The target was a transporting ATPase from Marinobacteraceae.

Target sequence: MGDRMTHHPDDLIRLFNRCFLQQWNTELVRGEDEPEYVPASGEYPHHRVVFAHGFYASALHETSHWCIAGERRRQLYDYGYWYCPDGRTAQQQAEFEKVEVRPQALEWIFSEAAGFRFHISLDNLSGDGAADEARFRRAVSQQALRYLDQGLPVRAKRFCDALLEAYGQRRQFGPHRFRLPDDTEQRSERANEWSESIPVCSE

Starting minibinder sequence: LEGMTIDERVAWQVKVLKEGKDDNAVANAAIAYLPFVKSKEDLEKLKDAVFEIAKEGEFAFPPVFRFLLRRLFNEDDDQ

The predicted pose of the binder on its target:
């Protein structure tokens, strides 16, 4: 029944650096308890995307955020998580979702390209976690499908292609992987091999 | 915030970011400000002010600043 694939963070570091060290002067680095982004300086001439805990999922998550970070953001130091120990207010939760839908859609795309199981990150819901989770998961699914239909950001396309090649997932990869079980699925989007190149944003 | 010019609103947000006491206070101030951003020009004024603070600041900013950077400076939002 298919071999269990090994997903070691060092493989992601190697793939990321192959994609981005020369052209974007950026490397992926294992960190400690908190993620960060460190712009290049005279003391360390490469930008660093630092993922927490050495987890494969954390590396994909931070890579996803980096792939949509604009040029101005990539000039800025960035550190830590936004924690709300007593849970977020409804307004805070709405803003969190505006920030997280796109990168978690990319994280899901990268996860499928690597043959790795994706889990949404929605850890600060107050009250009705199941309903909020279902709504957020649907938003992430729709955004992933939009990316595959309309184009990925340039860096995200590059990394996704590298993952597909390294993990041999092209045969299984396609829009059907990102539909939720309760959606009405189109037959033309079923598990047939998706032969089209992954689209890229024109801008 | 109501009754302020955009320049006054930007100055107020800058003050909160520089003087913020805790993450929830800074987050709530930012959330309260966003509905008053009505035009692309107003958004760019806010982005410029936040960017200049961020370039001058260090890790002393509250962790919620990561949220603001992600909210304001993603590649899709720069188009």

Nothing here was measured experimentally; all structures and binding effects are computational predictions.

In the first trial, Ala27Leu in the binder's second helix was predicted to favor complex formation. Alanine had rested against target Trp82, whereas leucine lay against target Gln92. Its longer reach may have outweighed contacts lost elsewhere with target Trp82 and Arg102. This variant became the incumbent.

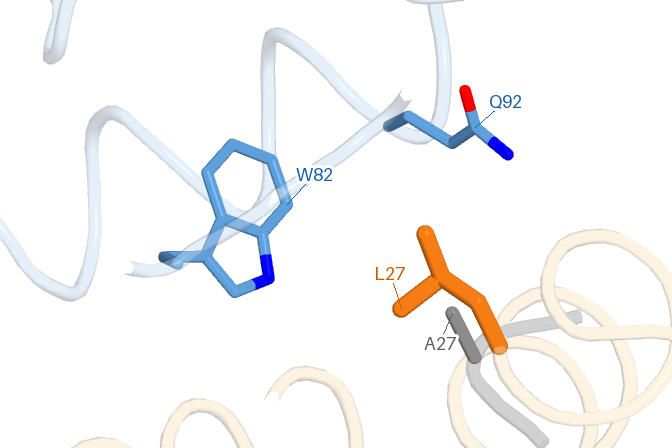
Ala27Leu with target Trp82 and Gln92, showing the old side chain in gray, the new in orange and target residues in blue. Here and below, any dashes link polar atoms that lie close in one sampled model; the description keeps to bonds found in a majority of the models.

In silico, Leu34Ser made little difference to affinity. Leucine, also in helix 2, had only grazed target Glu95, and serine made no lasting contact, so there was probably little to lose. Leucine stayed.

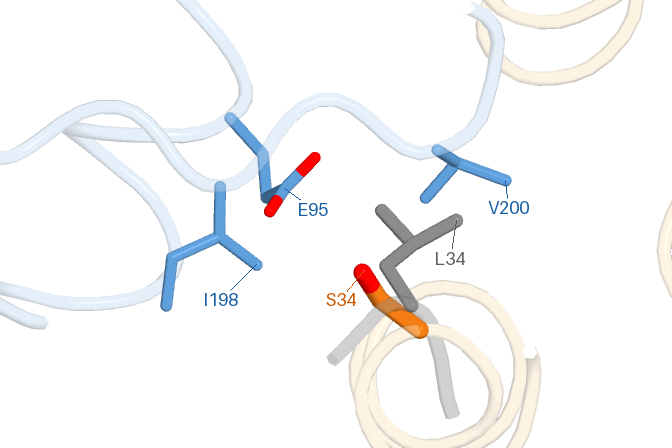
Leu34Ser with target Glu95, Ile198 and Val200.

Compared with the incumbent, the binder carrying Pro63Gly showed a gain in predicted affinity, and the change was kept. Both residues merely brushed target Tyr81, Trp82 and Tyr83, so their own contacts did not explain the gain. Removing proline's rigid ring may have let helix 4 settle differently, as binder Arg70 now leaned on target Trp82.

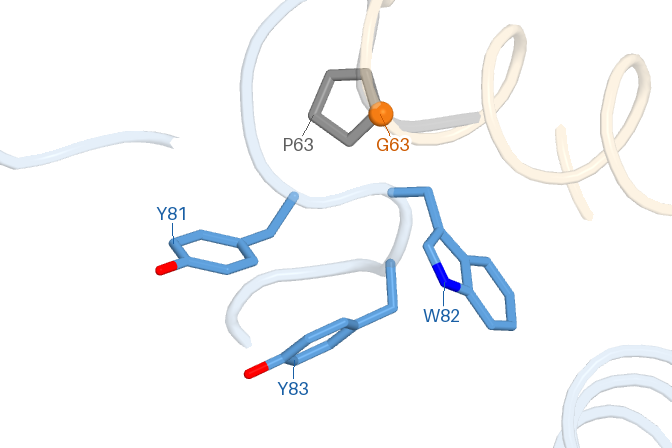
Pro63Gly with target Tyr81, Trp82 and Tyr83.

Following Leu27Ser, the modelled complex was about equally stable. Serine gave up leucine's contact with target Gln92 but lay against target Trp82 and hydrogen-bonded to it, while binder Asn24 lost its bond to target Gln92. The two arrangements seemed a fair exchange, each offering something alanine could not. Leucine was retained.

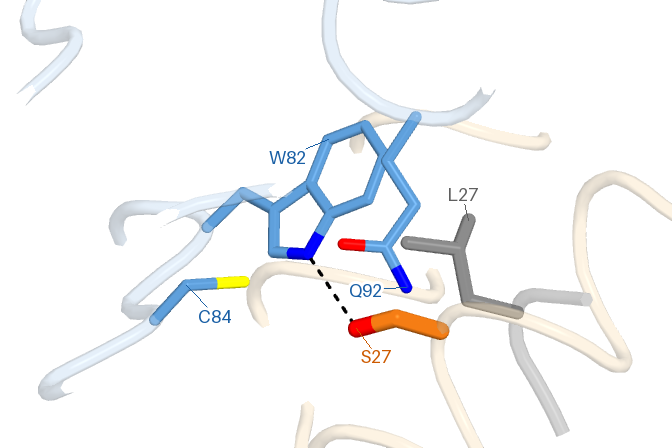
Leu27Ser with target Trp82, Cys84 and Gln92.

Arg71Lys, in helix 4, was worth a look because it impaired predicted binding despite preserving the charge. Like arginine, lysine formed a salt bridge with target Glu95 and touched target Val99. Nearby contacts shifted, however: binder Arg70 gained a salt bridge to target Glu62 but left target Trp82 and Val99, and binder Asn74 lost its hydrogen bond to target Arg73. Arginine's length and broad guanidinium group may have mattered beyond its charge, and it stayed.

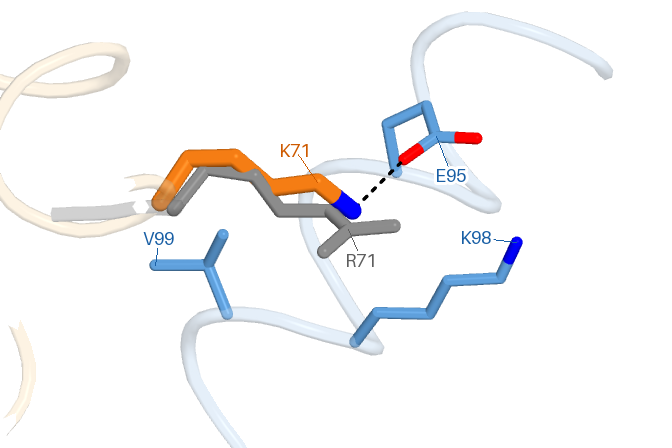
Arg71Lys with target Glu95, Lys98 and Val99.

For predicted binding, Phe73Ile was severely detrimental, and it was dropped. In the loop after helix 4, phenylalanine had lain against target Arg72 and Arg73 while its backbone hydrogen-bonded to that of target Gly70. Isoleucine still touched both arginines but lost the bond. A flat aromatic ring suits arginine side chains, and a β-branched replacement may have seated the loop less well.

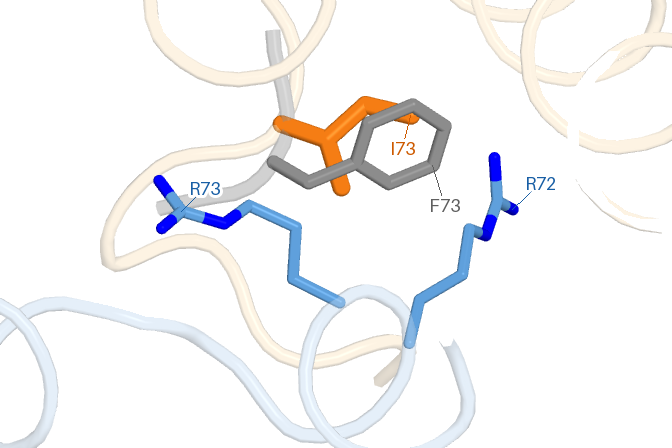
Phe73Ile with target Arg72 and Arg73.

Phe73Asn was predicted to strongly disfavor complex formation. Asparagine held neither the contacts with target Arg72 and Arg73 nor the bond to target Gly70, and neighboring binder Asn74 came away from target Ile68 and Arg73. With both an aliphatic and a polar substitute faring badly, the ring appeared to anchor this loop. Phenylalanine remained.

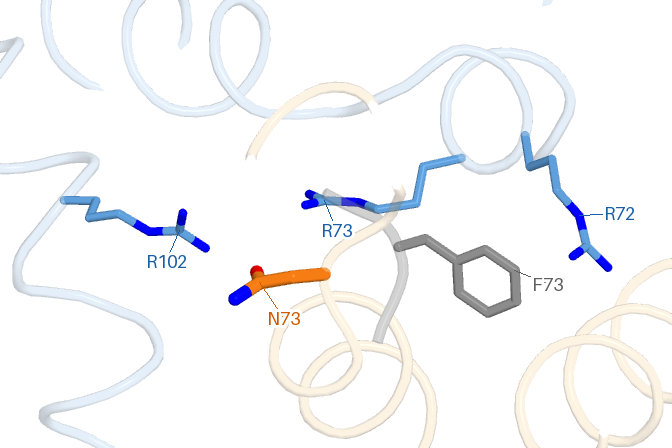
Phe73Asn with target Arg72, Arg73 and Arg102.

In silico, Arg71His lowered affinity and was set aside. Histidine kept the contact with target Val99 but replaced the salt bridge to target Glu95 with a hydrogen bond. Shorter and mostly uncharged at neutral pH, it was probably a poorer partner for the carboxylate.

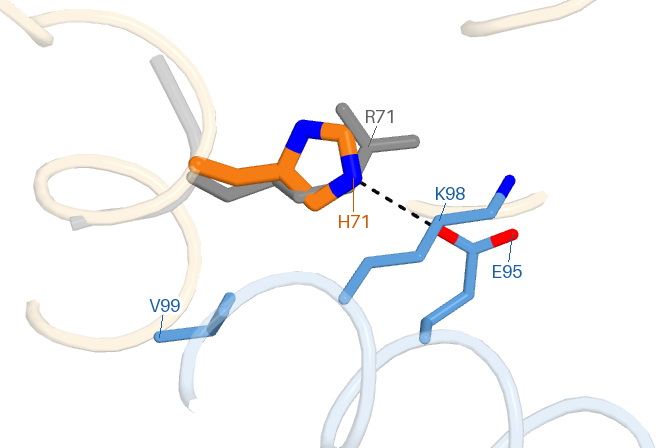
Arg71His with target Glu95, Lys98 and Val99.

Against the incumbent, the binder carrying Phe51Ile showed essentially no change in predicted affinity. From helix 3, either residue nestled against target Arg72 and Leu76, suggesting that hydrophobic bulk sufficed here without an aromatic ring. The incumbent stood.

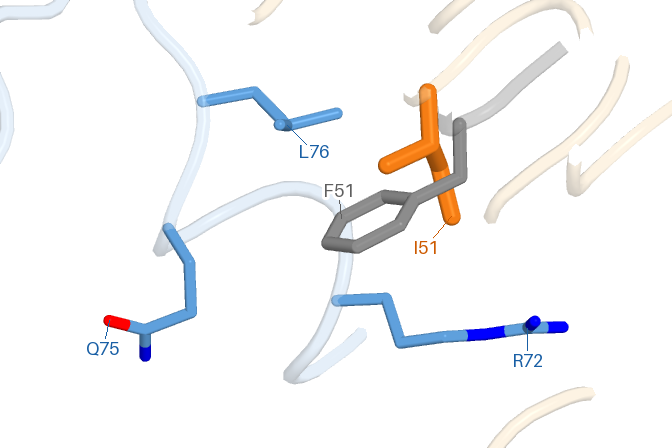
Phe51Ile with target Arg72, Gln75 and Leu76.

Following Glu75Leu, in the binder's C-terminal loop, the complex was computed to be about as stable as before. Leucine surrendered salt bridges to target Arg74 and Arg155, kept the backbone hydrogen bond and packing with target Ile68, and added contacts with target Ala69, Pro153 and Glu203. The new packing may have offset the lost charge pairing. The change was not adopted.

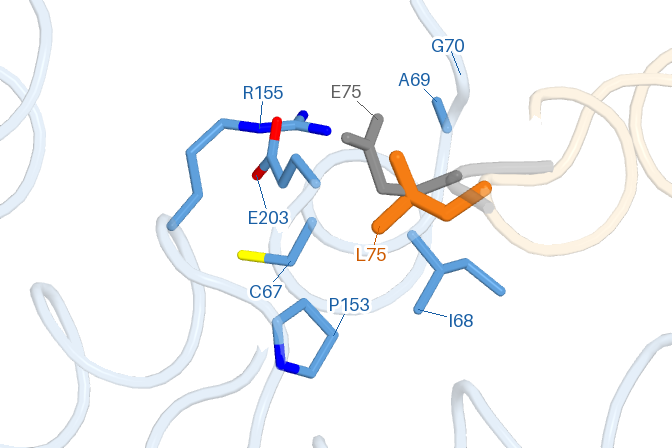
Glu75Leu with target Ile68, Ala69, Pro153, Arg155 and Glu203.

Asn28Arg merited attention because it impaired modelled binding. Asparagine had hydrogen-bonded from helix 2 to target Gln92, whereas arginine found no stable partner, and binder Leu27 shifted from target Gln92 to Trp82. The short amide apparently fitted a spacing that the long, charged side chain did not. Asparagine was kept.

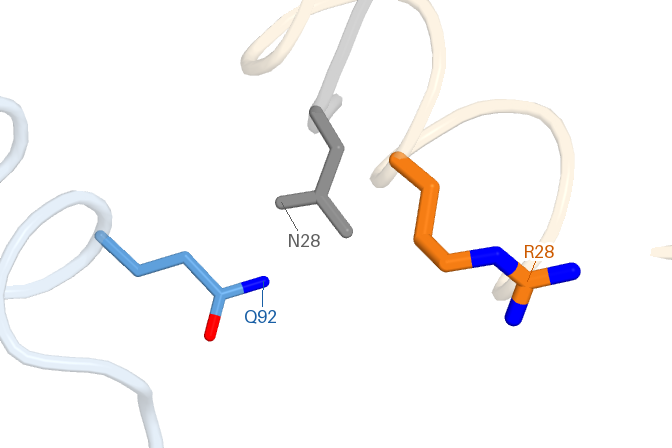
Asn28Arg with target Gln92.

For binding to the target, Arg71Glu was predicted to be detrimental. It put a negative charge beside target Glu95, where the salt bridge had been, and lost the contact with target Val99. Repulsion plausibly contributed, although the lysine and histidine results suggested that this site also preferred arginine's shape. Arginine again stayed.

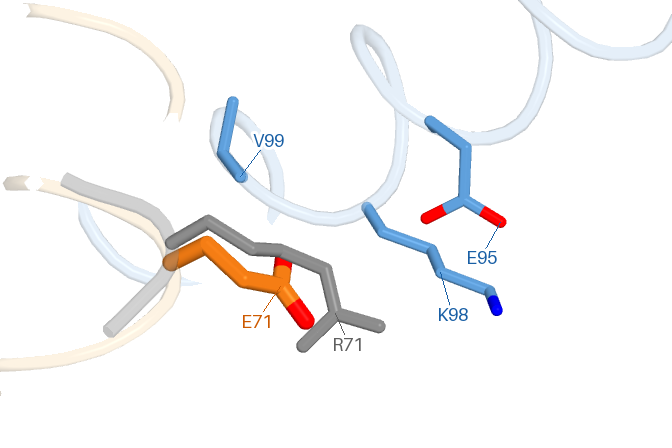
Arg71Glu with target Glu95, Lys98 and Val99.

Phe65Gln, in helix 4, was predicted to favor complex formation. Phenylalanine had made no persistent contact with the target, but glutamine hydrogen-bonded to the backbone of target Tyr77 and to target Asp78. Binder Arg70 also traded its contact with target Trp82 for a salt bridge to target Glu62. The amide probably helped by engaging polar loop groups that the ring could not. This variant became the incumbent.

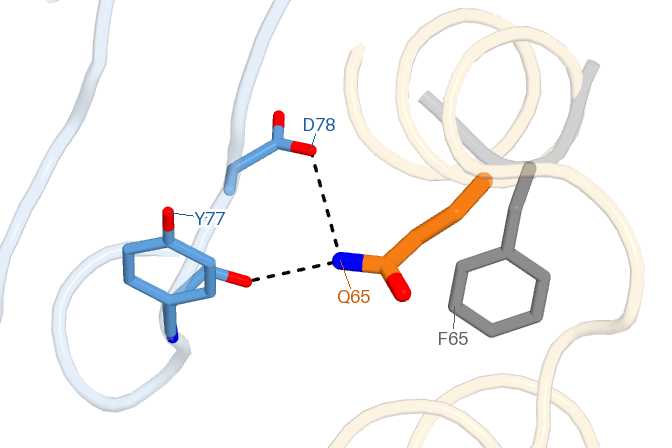
Phe65Gln with target Tyr77 and Asp78.

In silico, Ala54Gly left affinity about where it was. Removing the methyl group from helix 3 left only a glancing contact with target Leu76. Binder Gln65 also lost its bond to target Asp78, while binder Phe51 reached target Gln75. These shifts were apparently minor or balanced out, and alanine was retained.

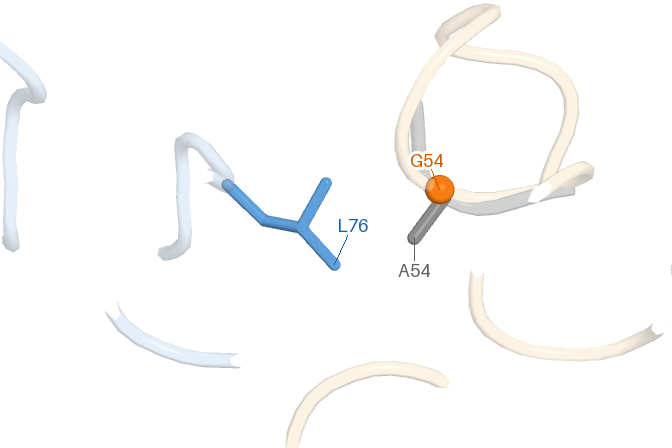
Ala54Gly with target Leu76.

Relative to the incumbent, the binder carrying Gln65Val showed a loss of predicted affinity. Valine lost the hydrogen bonds to target Tyr77 and Asp78 and made no steady contact of its own, and new contacts elsewhere did not appear to compensate. Like phenylalanine, it had no polar side-chain group to offer that loop, which supported hydrogen bonding as the source of glutamine's advantage. Glutamine stayed.

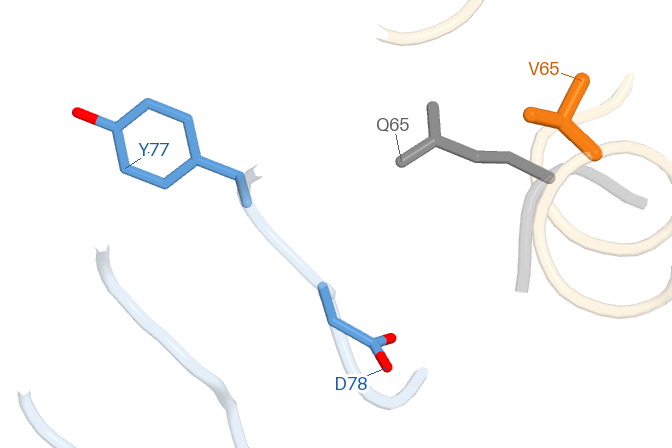
Gln65Val with target Tyr77 and Asp78.

Following Glu75Asp, the predicted stability of the complex was much the same. Aspartate kept the backbone bond to target Ile68 and the salt bridges to target Arg74 and Arg155, while its packing moved from Ile68 to target Ala69 and Gly70. The flexible arginines presumably accommodated the shorter acid. Glutamate remained.

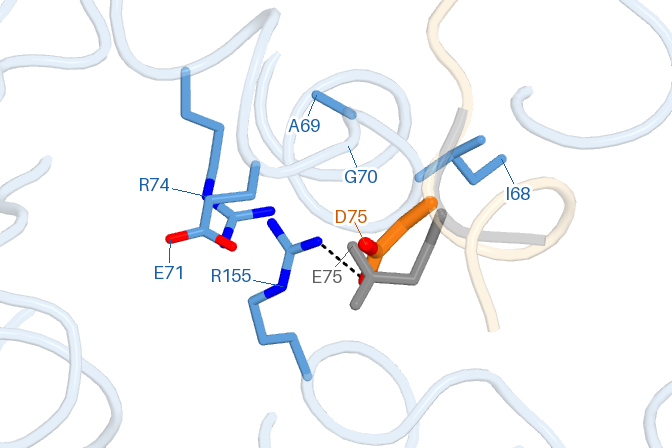
Glu75Asp with target Ile68, Ala69, Gly70, Arg74 and Arg155.

The best design overall carried Ala27Leu, Pro63Gly and Phe65Gln, and was predicted to bind far better than the start, with a confidently modelled interface.

Final sequence: LEGMTIDERVAWQVKVLKEGKDDNAVLNAAIAYLPFVKSKEDLEKLKDAVFEIAKEGEFAFPGVQRFLLRRLFNEDDDQ

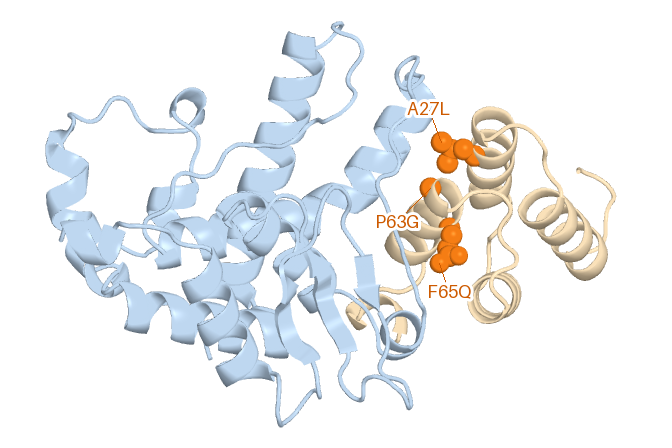
The final complex, with the target in pale blue, the binder in pale orange and the side chains that differ from the start as orange spheres.

The predictions favored a binder built around helix 4 and the loop after it. The strongest preference was for aromatic Phe73 against target Arg72 and Arg73, with its backbone bonded to target Gly70. They also favored arginine at binder position 71, facing target Glu95 and Val99, a hydrogen-bonding amide at 65 for target Tyr77 and Asp78, and glycine over proline at 63. On helix 2, they preferred asparagine at 28 for target Gln92, and leucine or serine at 27.

Other modelled contacts went untested but suggested a need for matching charges: binder Arg66 and Arg70 paired with target Asp78 and Glu62, binder Glu44 and Asp48 with target Arg72, and binder Asp76 and Asp77 with target Arg102. Binder positions 34, 51, 54 and 75 tolerated the changes tried. The predictions argued against replacing binder Phe73, exchanging Arg71 even for lysine, placing arginine at 28, or leaving a nonpolar side chain at 65.